User: The target is a putative methyltransferase from Chromatiaceae: MSVEHVRISCGIRILQQKHPLIRSLRKAGSEPTIYGTRVWQSSLMLIEYLREHPLIERQRIIEIGCGWGLVGIFCAKRFAADVLLTDVDEQVFPYALAHANLNEVTVQTERACFDSLAEASLRGRNVIVGADVCFWPELTSQLRRLIARAASFGIERVVIADPGRTTFMRLAEYCQRHFMATMTPYRMSTRTKSGGFILIVENLR

The starting nanobody, numbered sequentially: QVQLVESGGGLVQAGGSLRLSCAASGFTYSILIAAWYRQAPGKEREWVAAIRFSDDVTKYADSVKGRFTISRDNAKNTVYLQMNSLKPEDTAVYYCYVRSGGYYWGQGTQVTVSA

This is the structural model for those sequences.
């Protein structure tokens, strides 16, 4: 097994853009929107945060806007979590499943936007995680609705990492007013010039 | 190590008052949220009150609004639950919960309200 173009971060193996498997998936017509390191930075930031501040083991977790699913894969590997990866763009799922296989975990996938995430998928879940999922104003509104719905289905906690986008700051302000929520700055220990914010919404029931 | 030690429980007459304390120690990170939960025999644990440390915003379950007050003392690193006008249905084990990055629970203190 070749380790060329594989990066390890917080115990997670991550395929780099030049890796033959990534190139093969692109050739097969899987062309998700993957731009810049900012999306990766928020996922890596959340993974580092969760390594330092662990979730309870064996919980049932949904990653929203999963992209390559790195946060969910970390949770499956580190916490033995039952993970559902969700994204509006199903073309990310071949990449996410390649990473799950590389990290020797099993995850489930579902195509959904925040508003269409089915009641059946939310029911019985404990935690929602997401990284850099609030990048347009419309997403702020959709996430507000999802967070409110999640509470009604017994989701204990929502954890969102973001670089500090204006749209995310509005979401965080709303959550802090309407829920028992906190937003804290976080500086990555592995990248001293990188950081952002962690929003945590607690379901007080 | 992180410890949460509840105290102040006991037996009290209906209409009486108790003040619960939760002494927190051994935390590496600042406390962000504290809460009280309770569990009556044969029932699921339920939330009672919460306080956010950044701005002292408090929230209460409907069943205790106007009767219970959550507060904190930063100097003593302690969270309180003042329980007034107690009713027999308030009988439960009361648990302290703290989030400071990690999630921590106390072992609980018994409150019994006699008719």
């Amino acid at each position: 097994m070749s380790v060329e173009h594989v990066r390890i971060s917080c115990g997670i193996r991550i395929l780099q853009q030049k890796h033959p498997l990534i190139r093969s998936l692109r050739k097969a017509g899987s062309e998700p929107t993957i731009y810049g390191t900012r999306v990766w930075q928020s996922s890596l930031m959340l993974i580092e945060y969760l390594r330092e501040h662990p979730l309870i083991e064996r919980q049932r977790i949904i990653e929203i806007g999963c992209g390559w699913g790195l946060v969910g894969i970390f949770c499956a590997k580190r916490f033995a979590a039952d993970v559902l990866l969700t994204d509006v763009d199903e073309q990310v799922f071949p990449y996410a499943l390649a990473h799950a296989n590389l990290n020797e975990v099993t995850v489930q996938t579902e195509r959904a936007c925040f508003d269409s995430l089915a009641e059946a998928s939310l029911r019985g879940r404990n935690v929602i995680v997401g990284a850099d999922v609030c990048f347009w104003p419309e997403l702020t509104s959709q996430l507000r609705r999802l967070i409110a719905r999640a509470a009604s289905f017994g989701i204990e906690r929502v954890v969102i990492a973001d670089p500090g986008r204006t749209t995310f700051m509005r979401l965080a302000e709303y959550c802090q007013r309407h829920f028992m929520a906190t937003m804290t700055p976080y500086r990555m220990s592995t990248r001293t010039k990188s950081g952002g914010f962690i929003l945590i919404v607690e379901n007080l029931r | 190590q992180v410890q949460l030690v509840e105290s102040g429980g006991g037996l009290v007459q209906a209409g009486g008052s108790l003040r619960l304390s939760c002494a927190a120690s051994g935390f590496t990170y600042s406390i962000l949220i504290a809460a009280w939960y309770r569990q009556a025999p044969g029932k699921e644990r339920e939330w009672v009150a919460a306080i956010r440390f950044s701005d002292d915003v408090t929230k209460y379950a409907d069943s205790v609004k106007g009767r219970f007050t959550i507060s904190r003392d930063n100097a003593k690193n302690t969270v309180y639950l003042q329980m007034n006008s107690l009713k027999p249905e308030d009988t439960a084990v009361y648990y302290c919960y703290v989030r400071s990055g990690g999630y921590y629970w106390g072992q609980g203190t018994q409150v019994t309200v006699s008719a």

Reply: Every structure and outcome here is a model's prediction, not a laboratory measurement.

User: I'm thinking about Y to V at position 29, Y to S at 97, R to K at 99 and Y to F at 103 in the binder. Y29 touches target H53; in CDR3, Y97 hydrogen-bonds to target R157 and E202, R99 salt-bridges E202, and Y103 contacts target L55 and R157. Worth it?

Reply: Probably not; predicted binding falls sharply, with no reliable pose. Disturbing the polar contacts around target E202 may be responsible.

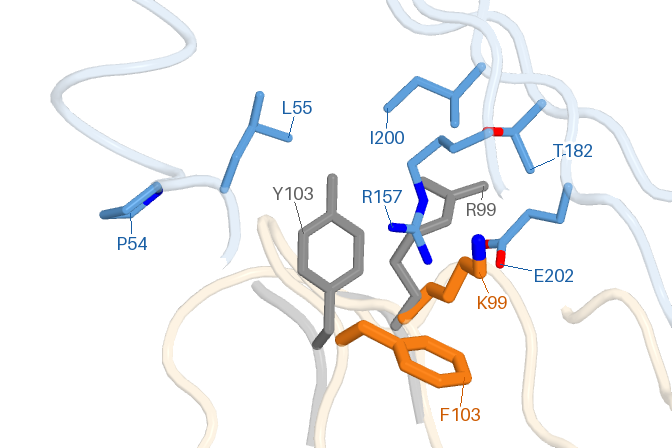
R to K at position 99 and Y to F at 103, overlaid on the earlier pose near R157 and E202, with old side chains gray, new ones orange and target residues blue. Throughout, dashed lines are the polar contacts of just the one model drawn; the text follows the consensus of the predictions, so the two can differ.

User: Does binding survive Y to K at position 29, Y to F at 97, R to Y at 99 and G to Y at 102? Binder G102 only grazes target H53.

Reply: No, predicted affinity drops steeply, and placement is uncertain. Phenylalanine lacks Y97's hydrogen-bonding hydroxyl, one of several possible causes.

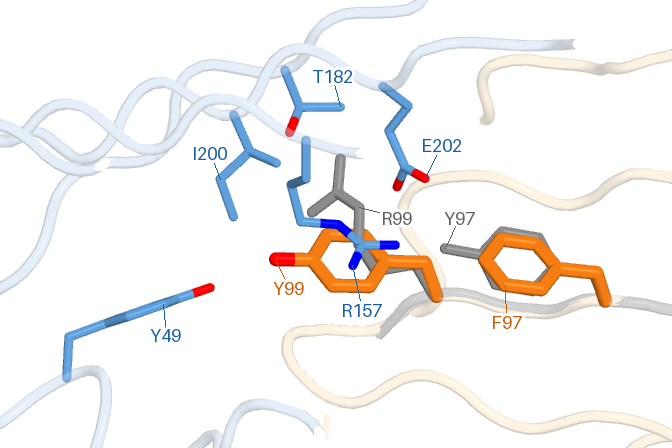
Y to F at position 97 and R to Y at 99, overlaid near target R157 and E202.

User: True or false: R to Y at position 99 alone would boost affinity. Besides its salt bridge, the arginine hydrogen-bonds to target T182 and lies against I200.

Reply: False; predicted affinity goes far down. Tyrosine contacts target T182 and I200 and hydrogen-bonds to Y49, but loses the salt bridge. Pairing with the acidic E202 appears important.

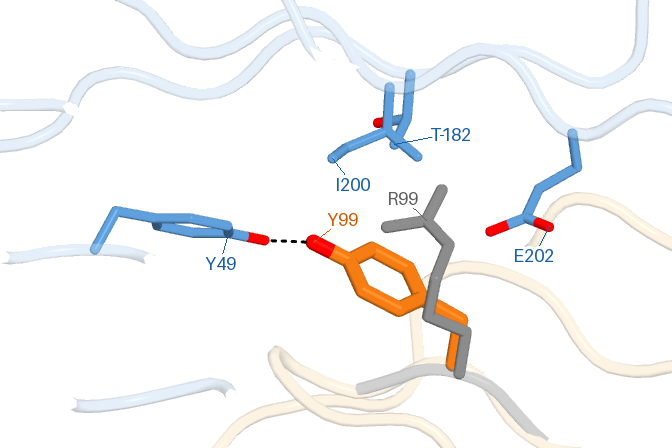
R to Y at position 99, with target Y49, T182, I200 and E202.

User: What about K to S at position 59, Y to V at 97, R to S at 99 and Y to F at 103? Binder K59, in CDR2, rests on target M180. Worth trying?

Reply: Probably not; a large loss is predicted, without a dependable pose. The short replacements at 97 and 99 probably cannot reach target E202.

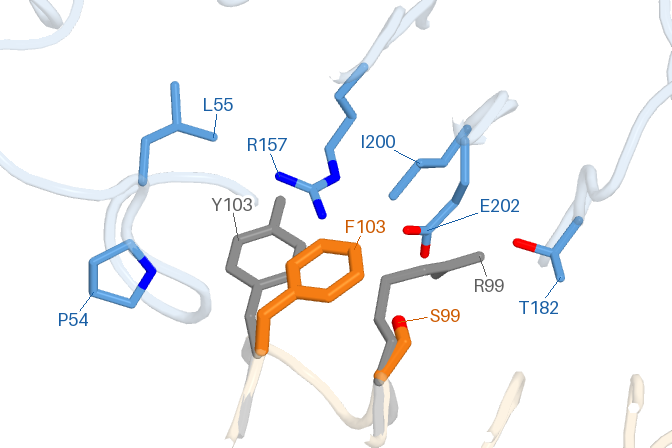
R to S at position 99 and Y to F at 103, overlaid near target R157 and E202.

User: Do K to Y at position 59 and R to N at 99, replacing partners of target M180 and E202, leave affinity intact?

Reply: No, predicted affinity plunges, and no convincing pose emerges. Neutral asparagine cannot form the salt bridge, though position 59 may also contribute.

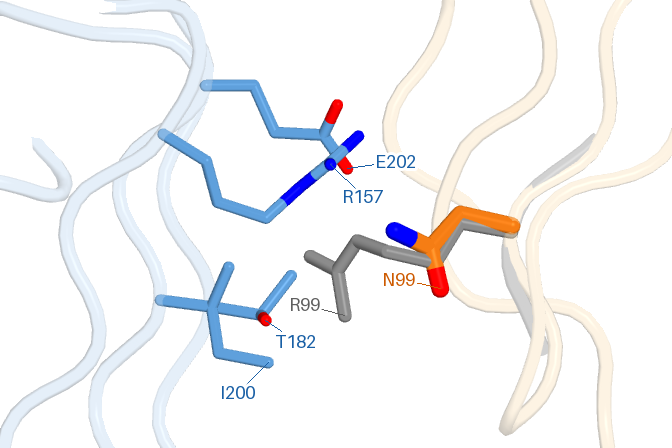
R to N at position 99, overlaid near target T182 and E202.

User: True or false: Y to F at position 29, G to P at 101, G to H at 102 and Y to F at 103 would boost affinity. Both glycines brush target H53.

Reply: False; predicted affinity stays about level, so the start remains the incumbent. Binder P101, H102 and F103 all contact target H53, but contacts with T184 and L204 disappear, perhaps offsetting that.

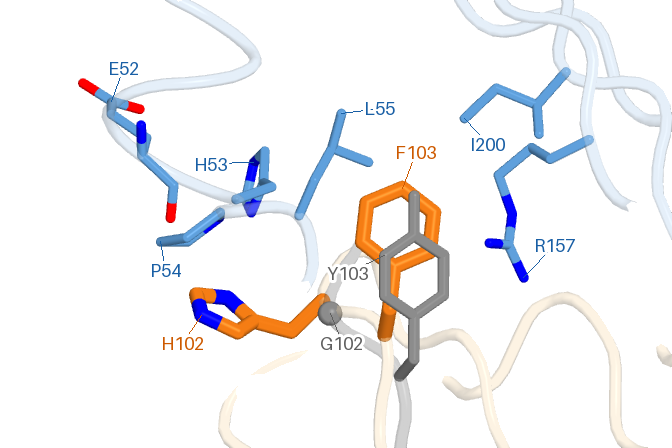
G to H at position 102 and Y to F at 103, with target E52, H53 and L55.

User: I'm considering I to L at position 33, R to Q at 52, K to R at 59 and Y to S at 103. Binder I33 (CDR1) and R52 (CDR2) contact target M180 and T182, and R52 hydrogen-bonds to the backbone of Q176 and A181. Worthwhile?

Reply: Probably not; predicted binding is much weaker and the pose unreliable. Glutamine may fall short of that backbone, while serine gives up an aromatic ring.

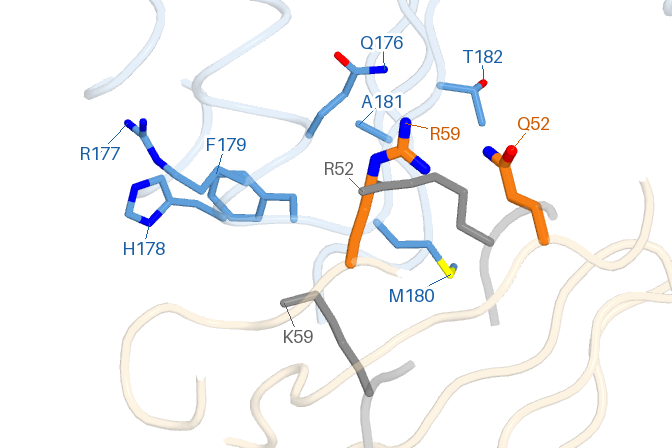
R to Q at position 52 and K to R at 59, near target Q176, M180 and A181.

User: Does affinity hold with I to R at position 33 and R to H at 52, both beside target M180?

Reply: No, a steep drop is predicted, with no trustworthy pose. Charge may suit the methionine contact poorly, and histidine lacks arginine's reach.

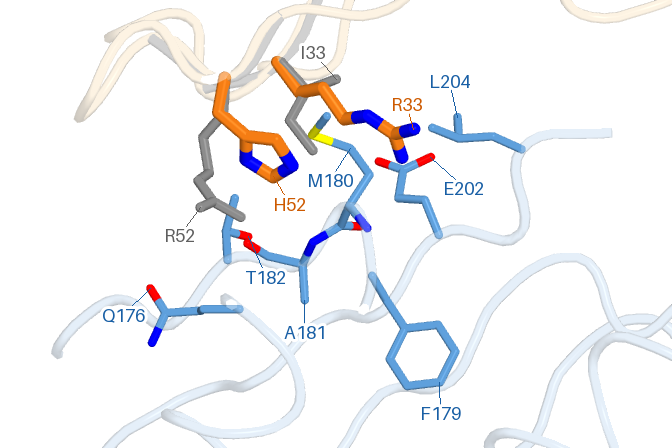
I to R at position 33 and R to H at 52, overlaid near target M180 and T182.

User: True or false: V to K at position 57 and Y to M at 103 would boost affinity. Binder V57 skims target M180; Y103 meets L55 and R157.

Reply: True, predicted affinity rises, making this mutant the incumbent. Binder M103 contacts target H53 and I200, and its backbone hydrogen-bonds to H53. K57 lies loosely near target R177. The new packing may help, but neither mutation is isolated.

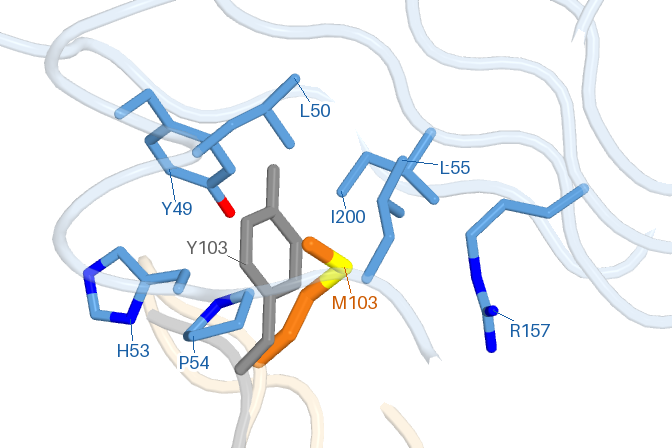
Y to M at position 103 near target H53 and I200, with the old binder overlaid on the new pose.

User: Is R to I at position 52 worth it? The arginine now hydrogen-bonds to the backbone of target Q176 and F179 and contacts M180.

Reply: Probably not; binding is predicted to fall. Isoleucine keeps the M180 contact but cannot make those hydrogen bonds, suggesting that packing alone is insufficient.

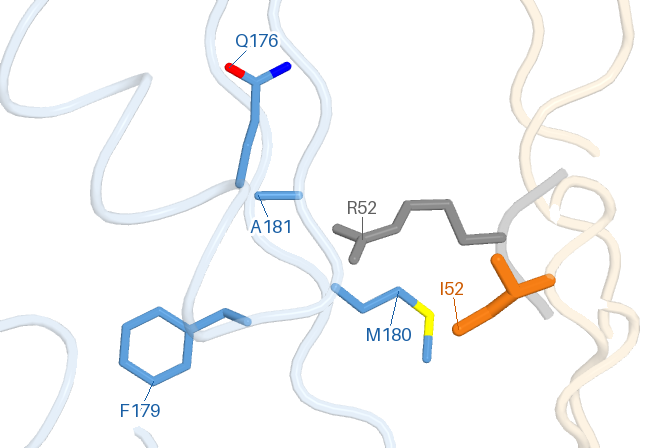
R to I at position 52, with target Q176, F179 and M180.

User: Does M to F at position 103, against target H53 and I200, leave affinity intact?

Reply: Predicted affinity actually increases, giving a new incumbent. The ring keeps both neighbors and adds target L55 and R157, probably filling this patch better. Elsewhere, binder R45 salt-bridges target E156, and K57 hydrogen-bonds to the target's Q176 backbone.

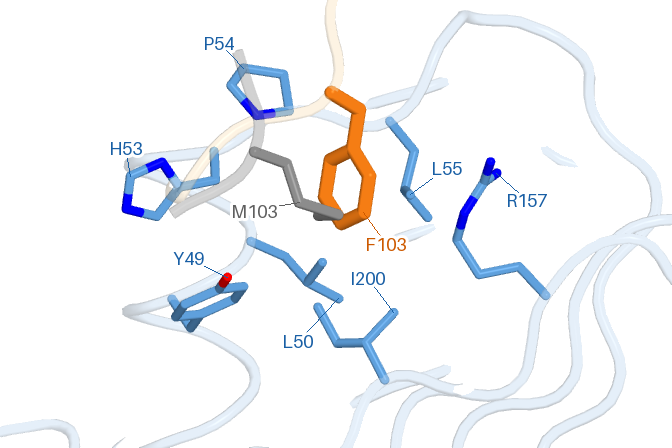
M to F at position 103, among target H53, L55, R157 and I200.

User: True or false: L to Q at position 32, R to N at 52, K to R at 57 and G to N at 102 would boost affinity. Binder L32 grazes target T184, R52 and K57 bond to the backbone around Q176, and G102's backbone bonds to H53.

Reply: False; predicted affinity falls heavily. Binder N102 bonds to target H53, but N52 and R57 make no backbone hydrogen bonds, a plausible cause.

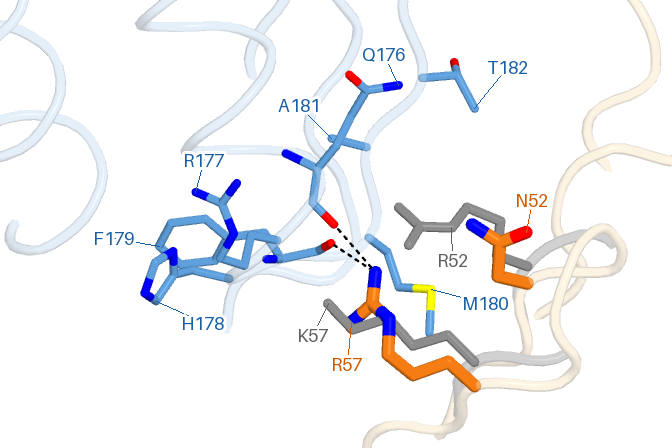
R to N at position 52 and K to R at 57, near target Q176, R177 and A181.

User: I'm weighing Y to D at position 29, I to V at 51, T to E at 58 and G to L at 101. Binder Y29 now lacks steady contact, I51 and T58 skim target M180, and G101's backbone bonds to Y49 and H53. Worth it?

Reply: Probably, yes. A gain is predicted, and this becomes the incumbent. Binder L101 keeps the Y49 bond and nestles against target H53 and T184, while the other mutations add no contacts. Credit cannot be assigned individually.

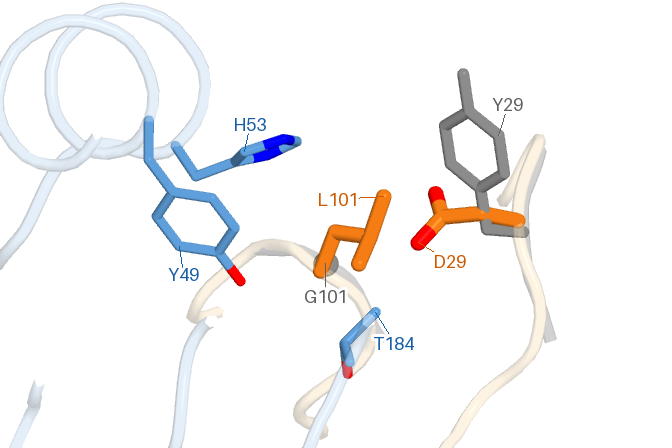
Y to D at position 29 and G to L at 101, with target Y49, H53 and T184.

User: Does binding withstand R to N at position 52, K to A at 59, Y to M at 97 and L to V at 101? R52 and Y97 still hold their hydrogen bonds, and K59 only brushes target M180.

Reply: No, predicted affinity drops sharply, with no settled pose. Removing two polar anchors together is a likely explanation.

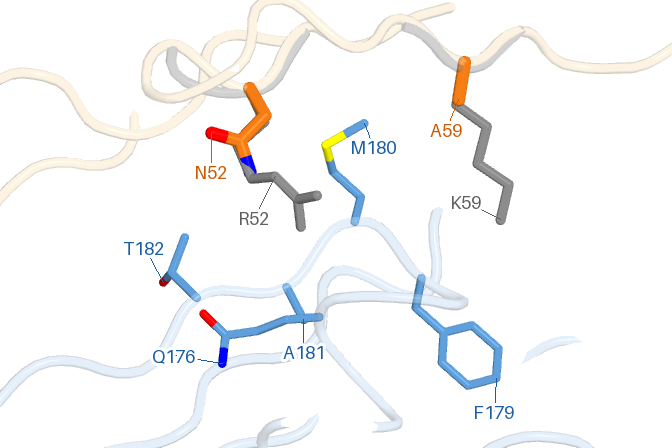
R to N at position 52 and K to A at 59, overlaid near target Q176 and M180.

User: True or false: L to S at position 101, beside target H53 and T184, would boost affinity.

Reply: False; predicted affinity is about level, and leucine stays. Serine loses target T184 but keeps the H53 contact and the backbone bond to Y49, so leucine's bulk seems dispensable.

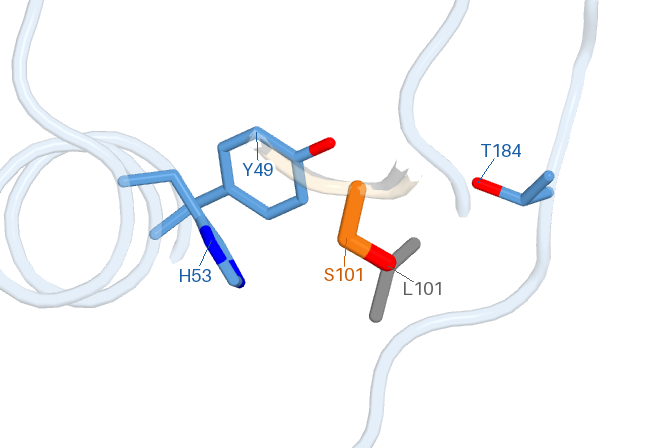
L to S at position 101, with target Y49, H53 and T184.

User: Are Y to E at position 97 and F to Q at 103 worthwhile? Y97 bridges target R157 and E202; F103 sits among Y49, H53, L55, R157 and I200.

Reply: Probably not; a large fall in binding is predicted. Binder E97 salt-bridges target R157 but sits near the negative E202, and binder R99 ends up near the positive R157. Q103 loses nearly all the ring's packing. Repulsion and lost packing may both matter.

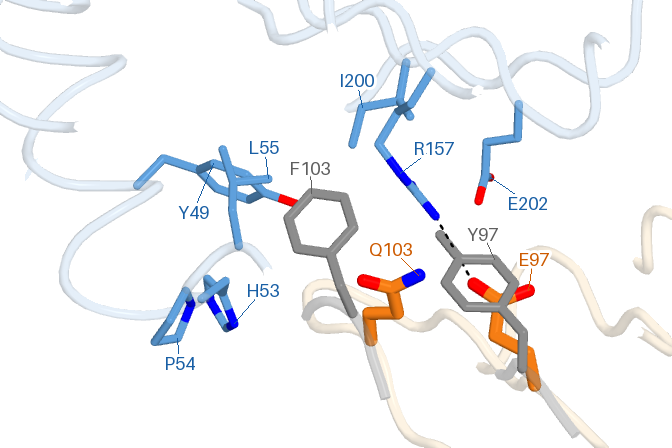
Y to E at position 97 and F to Q at 103, near target L55, R157 and E202.

User: Is affinity intact after E to T at position 58, L to F at 101, G to E at 102 and F to K at 103? Binder E58 and G102 have only glancing contacts, with target M180 and H53.

Reply: No, predicted affinity is far lower, and the pose is unresolved. Lysine plausibly suits the partly hydrophobic patch beside target R157 poorly.

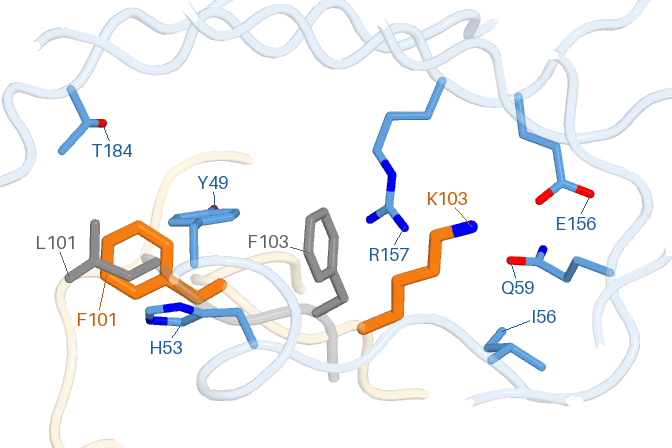
L to F at position 101 and F to K at 103, near target H53 and R157.

User: True or false: K to G at position 57 and L to H at 101 would boost affinity. K57 hydrogen-bonds to the backbone of target R177; L101 contacts H53 and T184.

Reply: False; predicted affinity goes down. Binder H101 contacts target Y49 and H53, while G57 loses the hydrogen bond. Since serine also gives up T184 without cost, lysine's removal is the likelier cause, though unproven.

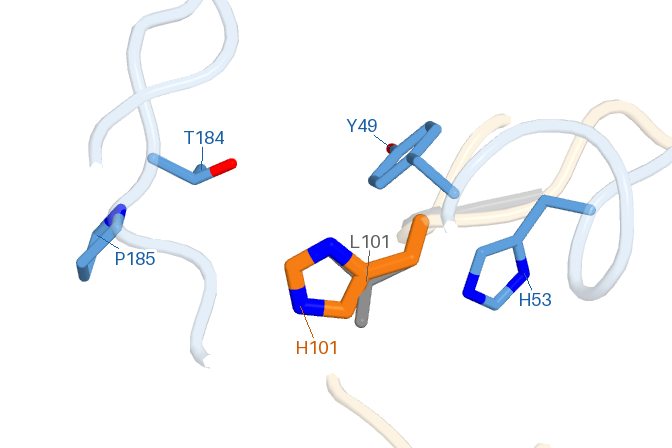
L to H at position 101, with target Y49, H53 and T184.

User: Which design comes out best, and what does this target want?

Reply: The incumbent, predicted to bind far better than the start through a confidently modelled interface, carries D29, V51, K57, E58, L101 and F103: QVQLVESGGGLVQAGGSLRLSCAASGFTDSILIAAWYRQAPGKEREWVAAVRFSDDKEKYADSVKGRFTISRDNAKNTVYLQMNSLKPEDTAVYYCYVRSLGFYWGQGTQVTVSA

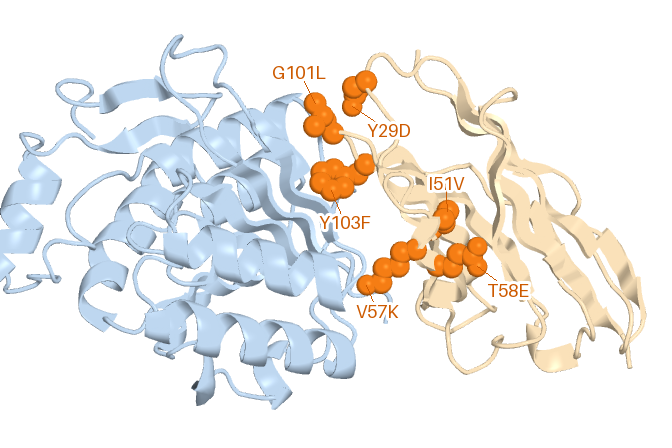
The final complex, with the target pale blue, the binder pale orange and mutated side chains as orange spheres.

The predictions favor arginine at binder position 99 to pair with target E202, arginine at 52 to reach the backbone around Q176, and phenylalanine at 103 against H53, L55, R157 and I200. Evidence from combined mutations also supports tyrosine at 97 between target R157 and E202, lysine at 57 near R177, and isoleucine at 33 on M180. Binder position 101 accepts leucine or serine, both keeping the backbone bond to target Y49.

The predictions argue against removing either arginine and, less directly, against an acid at 97 or small polar or charged side chains at 103.